# Exploring a minibinder's interface with a bacterial tetraphosphatase

The target was bacterial bis(5'-nucleosyl)-tetraphosphatase (asymmetrical): MKKQTSAGIVVYYQADKDSEPEFLLLHYLSGHWDLPKGKLEEGEDTLTAAVRELQEETGLTDARLHDGFSFELSYTFKGKDGQPIEKTVTFFLGSVARKEVTLSHEHIGYAWIPYQLAHRQLTFANAKELLQKAAIFLREKGLLVS

The starting design was a minibinder of 76 residues: QLSLYYGFNPNKQPSKEGARAFMQMMMMDILQDLAEKKKAGESTDEVLKEISIVLALMPDEDKEVYGQMLELVKKQ

The site had two main parts. The binder's first strand paired with a target strand running from Ile108 to Ile113, flanked by the target's Trp33 and Lys99. The binder's first and second helices lay against a target helix carrying Gln116, Leu117, Arg120 and Gln121.

Every structure here was predicted, and every binding outcome was computed from those models rather than measured. Each variant was built on the best design so far and compared with it.

## The helices and the paired strand

The first variant changed lysine 49 to glutamate and glutamate 50 to proline in the binder's second helix. Lys49 had rested against the target's Gln116, and Glu50 had formed a salt bridge with its Arg120. Predicted affinity fell. Glu49 still met Gln116, but Pro50 only grazed the target's Leu117, and the binder's distant Tyr5 lost its backbone hydrogen bond. Removing the salt bridge probably mattered, as did placing proline, which lacks a backbone NH, in a helix.

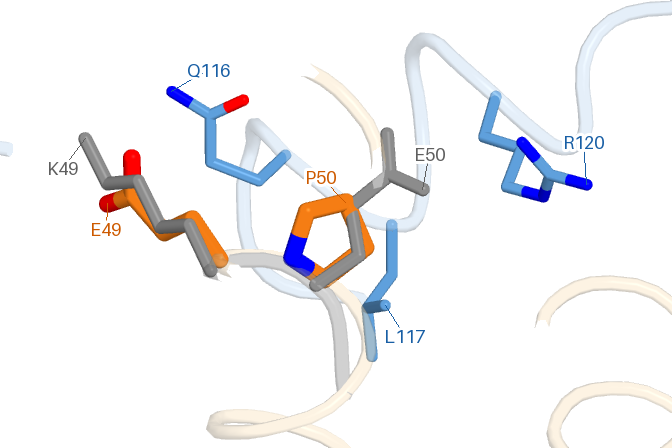
Lysine 49 to glutamate and glutamate 50 to proline, with old side chains in gray, new ones in orange, and the target's Gln116, Leu117 and Arg120 in blue. Throughout, dashed lines are the polar contacts of just the one model drawn; the text follows the consensus of the predictions, so the two can differ.

Next came tyrosine 5 to lysine in the binder's strand and phenylalanine 22 to leucine in its first helix. Tyr5 had lain against the target's Lys99 and Trp112, pairing with the latter's backbone, while Phe22 had touched the target's Trp33, Ala111 and Gln121. The combination was predicted to be very damaging. No reliable binding arrangement emerged, so there were no new contacts to interpret. Repulsion from Lys99 and loss of the ring beside Trp33 were both possible causes.

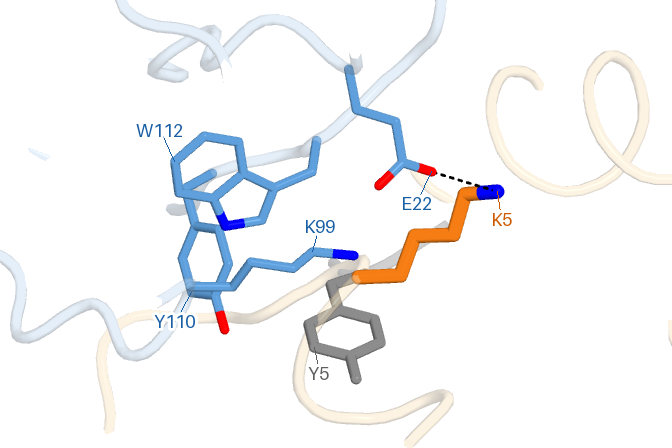
Tyrosine 5 to lysine, with the target's Glu22, Lys99, Tyr110 and Trp112.

Proline 14 to tyrosine altered a binder loop residue that had only brushed the target's Tyr110. This variant was a poorer predicted binder. The tyrosine found no lasting contact with the target, and the rigid proline may have been useful mainly for shaping the loop.

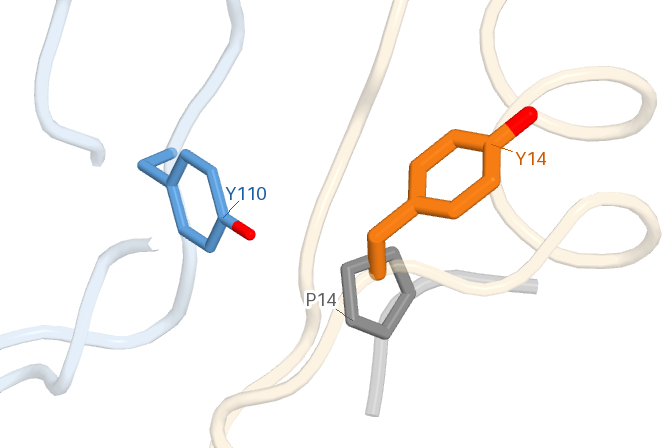
Proline 14 to tyrosine, near the target's Tyr110.

Near the binder's amino terminus, leucine 2 to phenylalanine was paired with tyrosine 5 to phenylalanine. Leu2 had touched the target's Glu20, Glu22 and Pro114, and Tyr5 its Lys99 and Trp112. The changes were predicted to be harmless but brought no gain, and were not kept. Phe2 only skimmed Glu22, while Phe5 retained the Lys99 contact and the backbone bond to Trp112. The hydroxyl of Tyr5 therefore seemed dispensable.

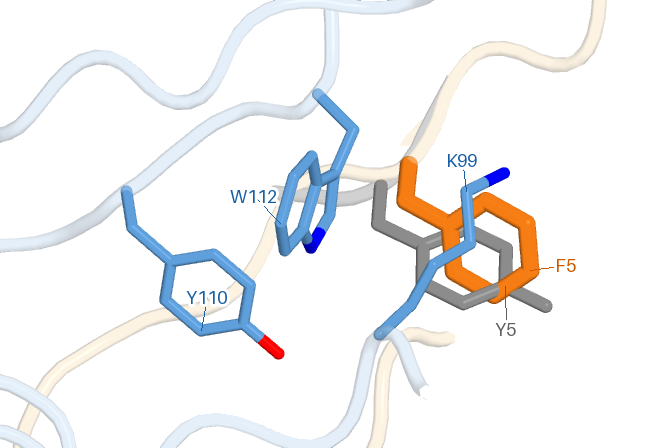
Tyrosine 5 to phenylalanine, beside the target's Lys99, Tyr110 and Trp112.

Another variant combined serine 3 to arginine with phenylalanine 22 to histidine. The binder's Ser3, in the opening loop, had hydrogen-bonded to the target's Lys99, and Phe22 had sat against the target's Trp33, Ala111 and Gln121. Predicted affinity fell steeply, and the binder could not be placed with confidence. Arginine may have been repelled by Lys99, and the more polar histidine may have suited Trp33 poorly.

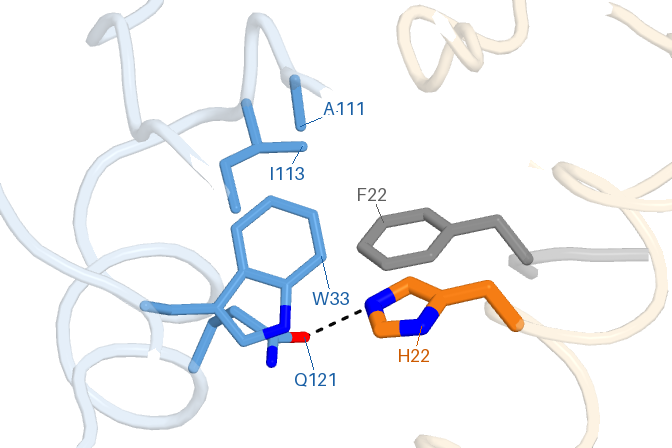
Phenylalanine 22 to histidine, among the target's Trp33, Ala111, Ile113 and Gln121.

Phenylalanine 8 to glutamine replaced a ring on the binder's strand that had made only glancing contact with the target's Leu103, Ile108 and Gly109. The change was predicted to be helpful and was carried forward. Gln8 touched Ile108 and Gly109 just as lightly, while the binder's Leu4 and Tyr6 lost contacts with the target's Ile113 and His27, respectively. The contacts did not explain the gain.

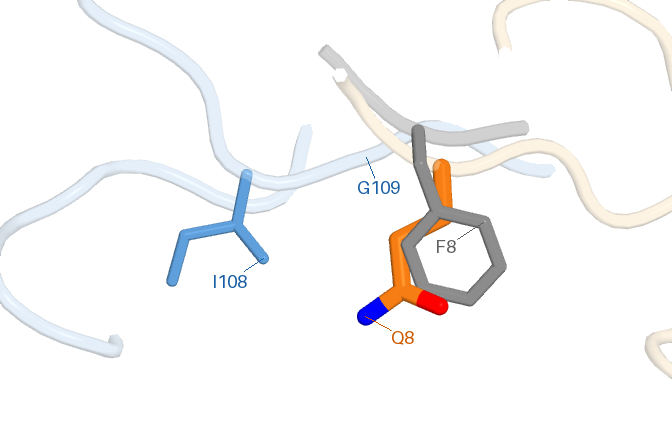
Phenylalanine 8 to glutamine, next to the target's Ile108 and Gly109.

With Gln8 in place, the binder's first helix received phenylalanine 22 to methionine and aspartate 29 to alanine. Phe22 had nestled against the target's Trp33, Ile113 and Gln121, and Asp29 had formed a salt bridge with its Arg120. The result was a far poorer predicted binder, with no dependable model of the complex. Flexible methionine may have been a weak substitute for a flat ring, though the lost charge could also have contributed.

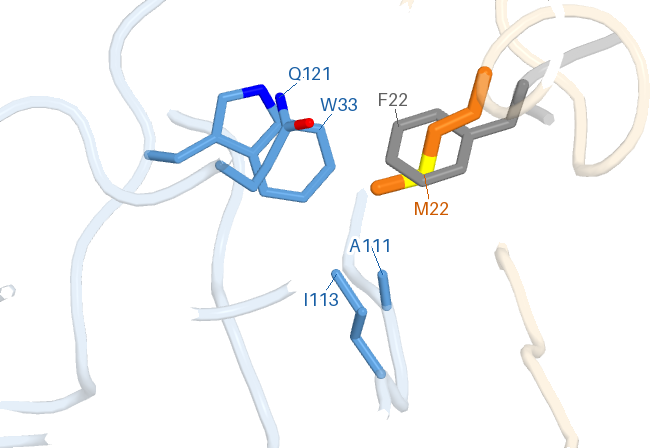
Phenylalanine 22 to methionine, with the target's Trp33, Ala111, Ile113 and Gln121.

Aspartate 29 to valine was then tried with glutamate 46 to lysine. The binder's Asp29 had paired with the target's Arg120, while Glu46, in the second helix, had just reached the target's Gln116. Together the changes were predicted to be harmful. Val29 scarcely met Arg120, and Lys46 had no stable partner. Making the binder more positive near an arginine was a plausible cause.

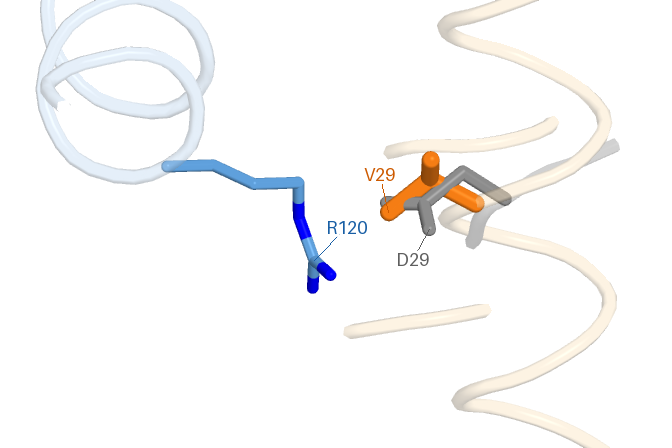
Aspartate 29 to valine, facing the target's Arg120.

## Around the target's Lys99 and Trp112

Tyrosine 5 to threonine came with lysine 49 to serine. The binder's Tyr5 had leaned on the target's Lys99 and Trp112, and Lys49 on the target's Gln116. Predicted affinity rose, and both changes joined Gln8 in the best design so far. Thr5 kept the packing and backbone bond with Trp112 and hydrogen-bonded to Lys99, while Ser49 hydrogen-bonded to Gln116. These bonds, along with threonine's preference for strands, may have outweighed the loss of the salt bridge from the binder's Asp29 to the target's Arg120.

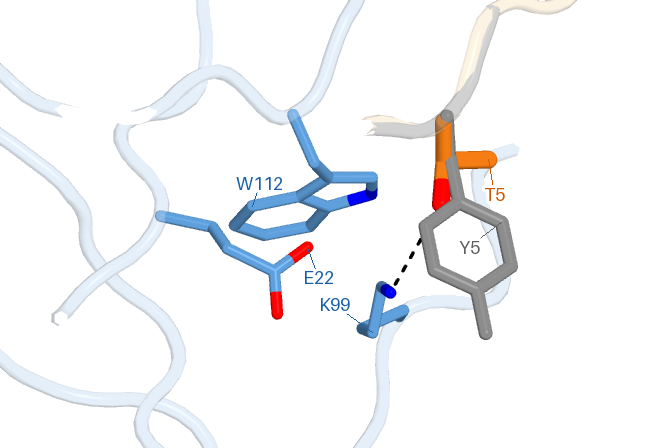
Tyrosine 5 to threonine, beside the target's Glu22, Lys99 and Trp112.

The following variant changed phenylalanine 22 to isoleucine and valine 54 to isoleucine. The binder's Phe22 had spanned the target's Trp33, Ile113 and Gln121, and Val54, in the second helix, had touched the target's Leu117. This pair was predicted to be damaging. Ile54 preserved its contact, but Ile22 reached only Trp33, and contacts along the binder's strand were rearranged. Poorer coverage at position 22 seemed the likelier cause, although neither change was tested alone.

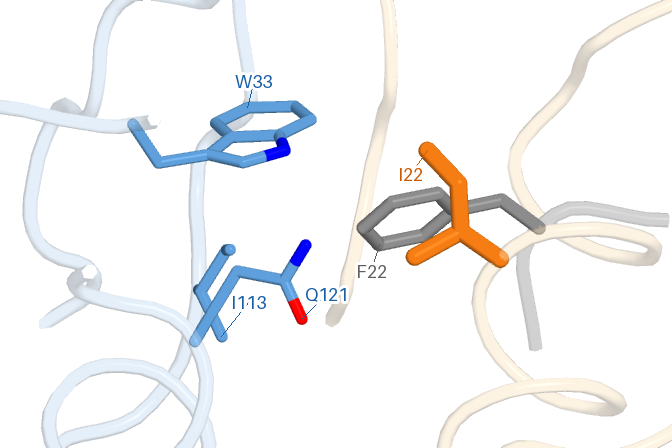
Phenylalanine 22 to isoleucine, with the target's Trp33, Ile113 and Gln121.

Glycine 7 to leucine and leucine 57 to phenylalanine enlarged residues in the binder's strand and second helix. Gly7 had paired with the backbone of the target's Tyr110, and Leu57 had lightly touched the target's Pro114 and Leu117. Predicted affinity fell sharply. Phe57 settled against Pro114 and Leu7 against Tyr110, but the backbone bond moved to the target's Gly109, and the binder's Gln1 and Thr5 lost hydrogen bonds. A side chain at position 7 may have distorted the strand pairing more than added packing could repay.

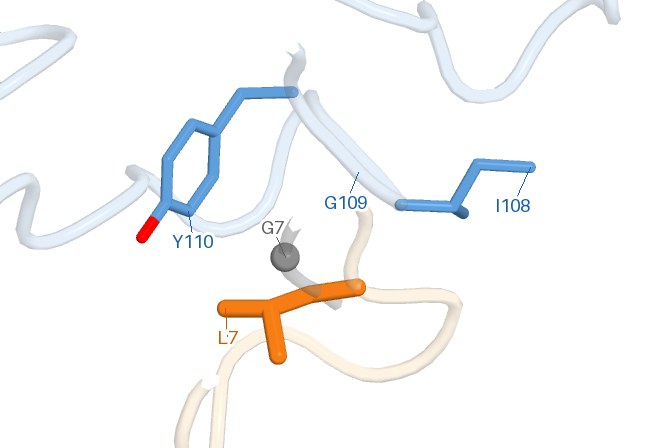
Glycine 7 to leucine, along the target's Ile108, Gly109 and Tyr110.

Threonine 5 to tyrosine restored the binder's original residue where Thr5 had bonded to the target's Lys99 and Trp112. On its own, this reversal made a poorer predicted binder. Tyr5 touched both residues and kept the backbone pairing, but made no hydrogen bond to Lys99. Threonine thus had value of its own with Ser49 held constant, possibly through that bond.

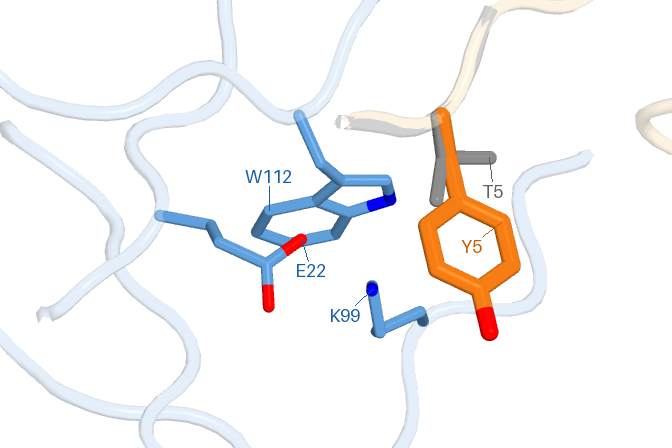
Threonine 5 to tyrosine, near the target's Glu22, Lys99 and Trp112.

Threonine 5 to tyrosine appeared again, now with glutamate 50 to glutamine. While Thr5 had engaged the target's Lys99 and Trp112, the binder's Glu50 had lain against the target's Leu117 and formed a salt bridge with its Arg120. The combination was predicted to be very harmful. Gln50 kept the packing but offered Arg120 a hydrogen bond in place of the salt bridge, and Tyr5 lost its pairing with Trp112. The drop exceeded that for tyrosine alone, suggesting that the charge at position 50 mattered.

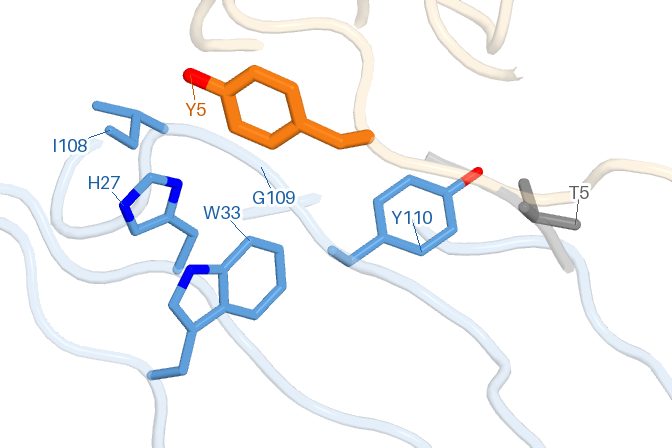
Threonine 5 to tyrosine, with the earlier binder superimposed on the variant's placement near the target's His27, Trp33, Ile108, Gly109 and Tyr110.

Leucine 2 to phenylalanine was next combined with threonine 5 to phenylalanine. The binder's Leu2 had contacted the target's Glu20 and Pro114, and Thr5 the target's Lys99 and Trp112. Predicted affinity fell. Phe2 kept the same partners, while Phe5 spread over the target's Lys99, Tyr110 and Trp112 without bonding to the lysine. The same phenylalanines had been tolerated earlier, probably because they were then competing with tyrosine at position 5 rather than threonine.

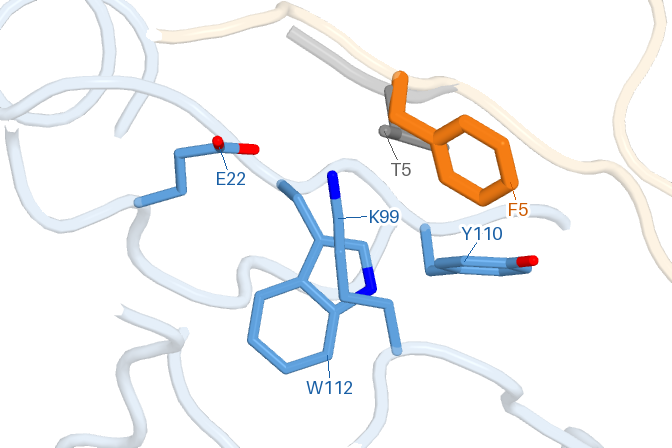
Threonine 5 to phenylalanine, with the target's Glu22, Lys99, Tyr110 and Trp112.

## The binder's loops and the helical face

Asparagine 9 to threonine altered the loop just beyond the binder's strand. Asn9 had touched the target's Leu103 and Ile108 and hydrogen-bonded to the target backbone at Ser104, His107 and Ile108. The change was predicted to be tolerated, with no clear gain, and was not adopted. Thr9 kept the packing and backbone pairing but exchanged the bonds to Ser104 and His107 for another to Ile108. That bond and the return of the salt bridge from the binder's Asp29 may have compensated.

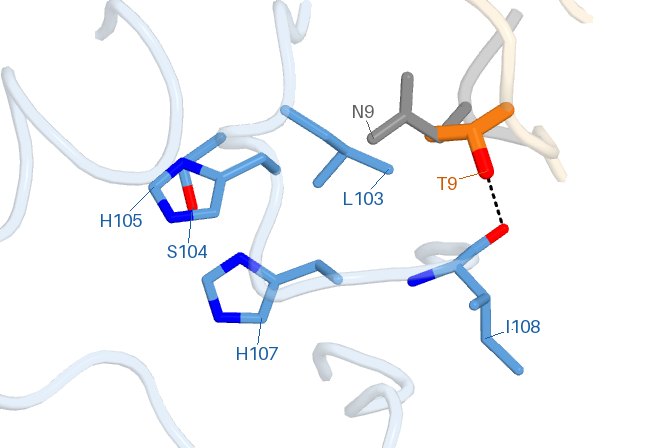
Asparagine 9 to threonine, beside the target's Leu103, Ser104, His107 and Ile108.

Glutamine 1 to tyrosine then accompanied asparagine 9 to threonine. The binder's Gln1 had touched the target's Ser19 and paired with the backbone of its Glu20, while Asn9 had held the contacts just described. This variant was a poorer predicted binder. Tyr1 bonded to the target backbone at Asp18 and Glu20 but left Ser19, and Thr9 no longer reached the target's Leu103. Since Thr9 alone had been neutral, the tyrosine or the combination was probably responsible.

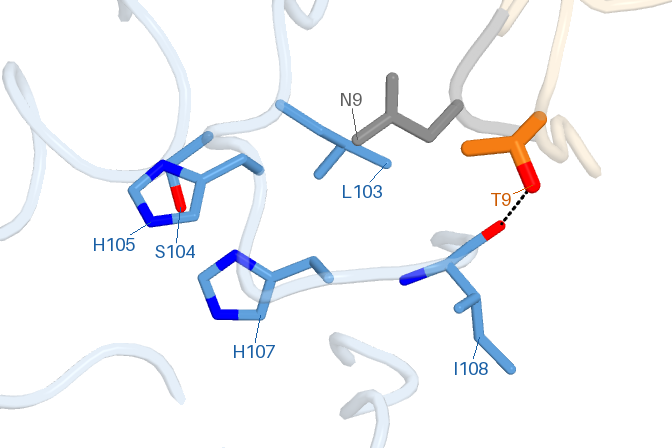
Asparagine 9 to threonine, with the target's Leu103, Ser104, His105, His107 and Ile108.

Tyrosine 6 to valine and glutamate 50 to tyrosine involved both parts of the site. The binder's Tyr6 had rested on the target's Trp33, and Glu50 had engaged the target's Leu117 and Arg120. The changes were predicted to be severely damaging, leaving the binder's position uncertain. Losing either the aromatic contact or the salt bridge to Arg120 could have been the cause.

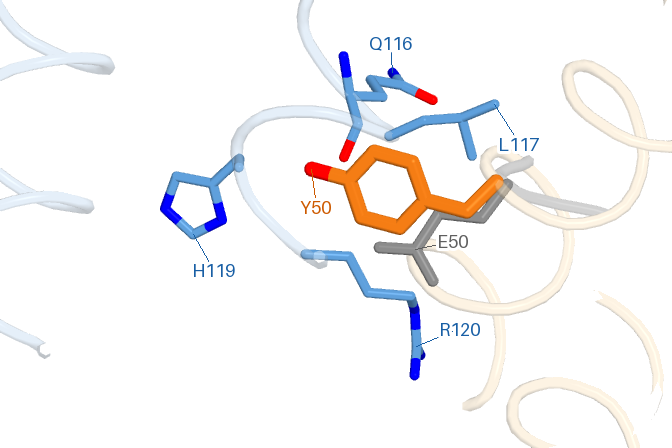
Glutamate 50 to tyrosine, with the variant superimposed on the earlier design's placement near the target's Gln116, Leu117, His119 and Arg120.

Aspartate 33 to asparagine and isoleucine 53 to serine affected the binder's first and second helices. Asp33 had formed a salt bridge with the target's Arg120, and Ile53 had covered the target's Gln116 and Leu117. A large fall in predicted affinity followed. Asn33 hardly reached Arg120, although Ser53 hydrogen-bonded to Gln116 and still touched Leu117. The new bond apparently could not offset the combined loss of charge and hydrophobic bulk.

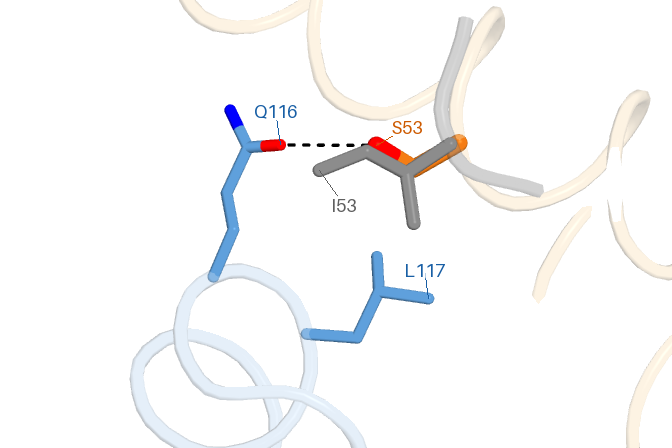
Isoleucine 53 to serine, against the target's Gln116 and Leu117.

Glutamine 8 to leucine was paired with lysine 12 to glycine. The binder's Gln8 had only skirted the target's Leu103 and Ile108 through Tyr110. Lys12, in the following loop, had touched the target's Leu29, His105 and Ile108 and bonded to the His105 backbone. The pair was predicted to be advantageous, and both changes were kept. Leu8 packed against Ile108, the Gly12 backbone hydrogen-bonded to Tyr110, and the binder's Met26 gained contact with the target's Gln121. Leucine plausibly suited the hydrophobic Ile108 while glycine let the loop resettle, but their contributions were not separated.

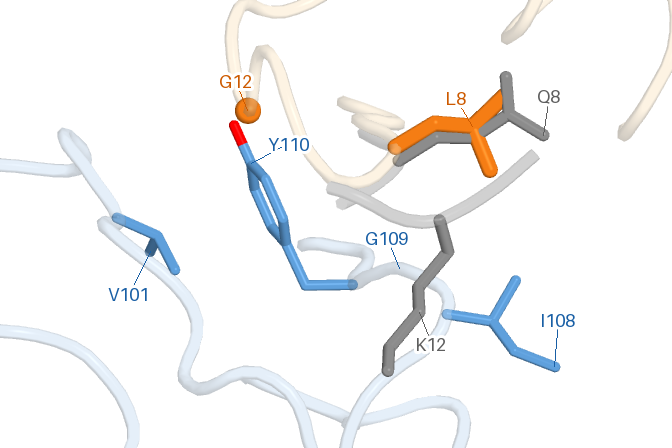
Glutamine 8 to leucine and lysine 12 to glycine, with the earlier binder superimposed on the variant's placement near the target's Val101, Ile108, Gly109 and Tyr110.

## The whole interface

The best design overall carried Thr5, Leu8, Gly12 and Ser49: QLSLTYGLNPNGQPSKEGARAFMQMMMMDILQDLAEKKKAGESTDEVLSEISIVLALMPDEDKEVYGQMLELVKKQ

It was a far better predicted binder than the starting design, and its interface was modelled with confidence.

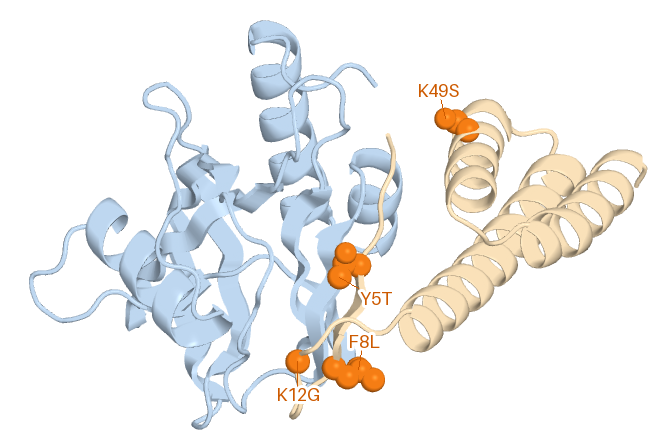
The final complex, with the target in pale blue, the binder in pale orange and the side chains that differ from the start as orange spheres.

Along the target's strand, the predictions favored backbone pairing from binder positions 5, 7 and 9 to the target's Trp112, Tyr110 and Ile108. Threonine at position 5, able to hydrogen-bond to the target's Lys99, was preferred over an aromatic ring. The favored design kept glycine at 7 and combined leucine at 8 with glycine at 12, while position 9 accepted asparagine or threonine.

Around the target's Trp33, the predictions favored the binder's aromatic Tyr6 and Phe22. Every variant that replaced either fared worse, though each also carried another change. On the target's helix, they favored the binder's acidic Asp29, Asp33 and Glu50 around Arg120, with the clearest evidence for Glu50, whereas the Asp29 salt bridge came and went. The binder's hydrophobic Met26, Ile53 and Val54 covered the target's Leu117, and its small, polar Ser49 met the target's Gln116.

The predictions argued against stripping negative charge from around the target's Arg120, giving up the rings beside its Trp33, or crowding the paired strand at binder position 7. They also favored keeping proline at position 14 in the binder's loop and keeping it out of position 50 in the helix.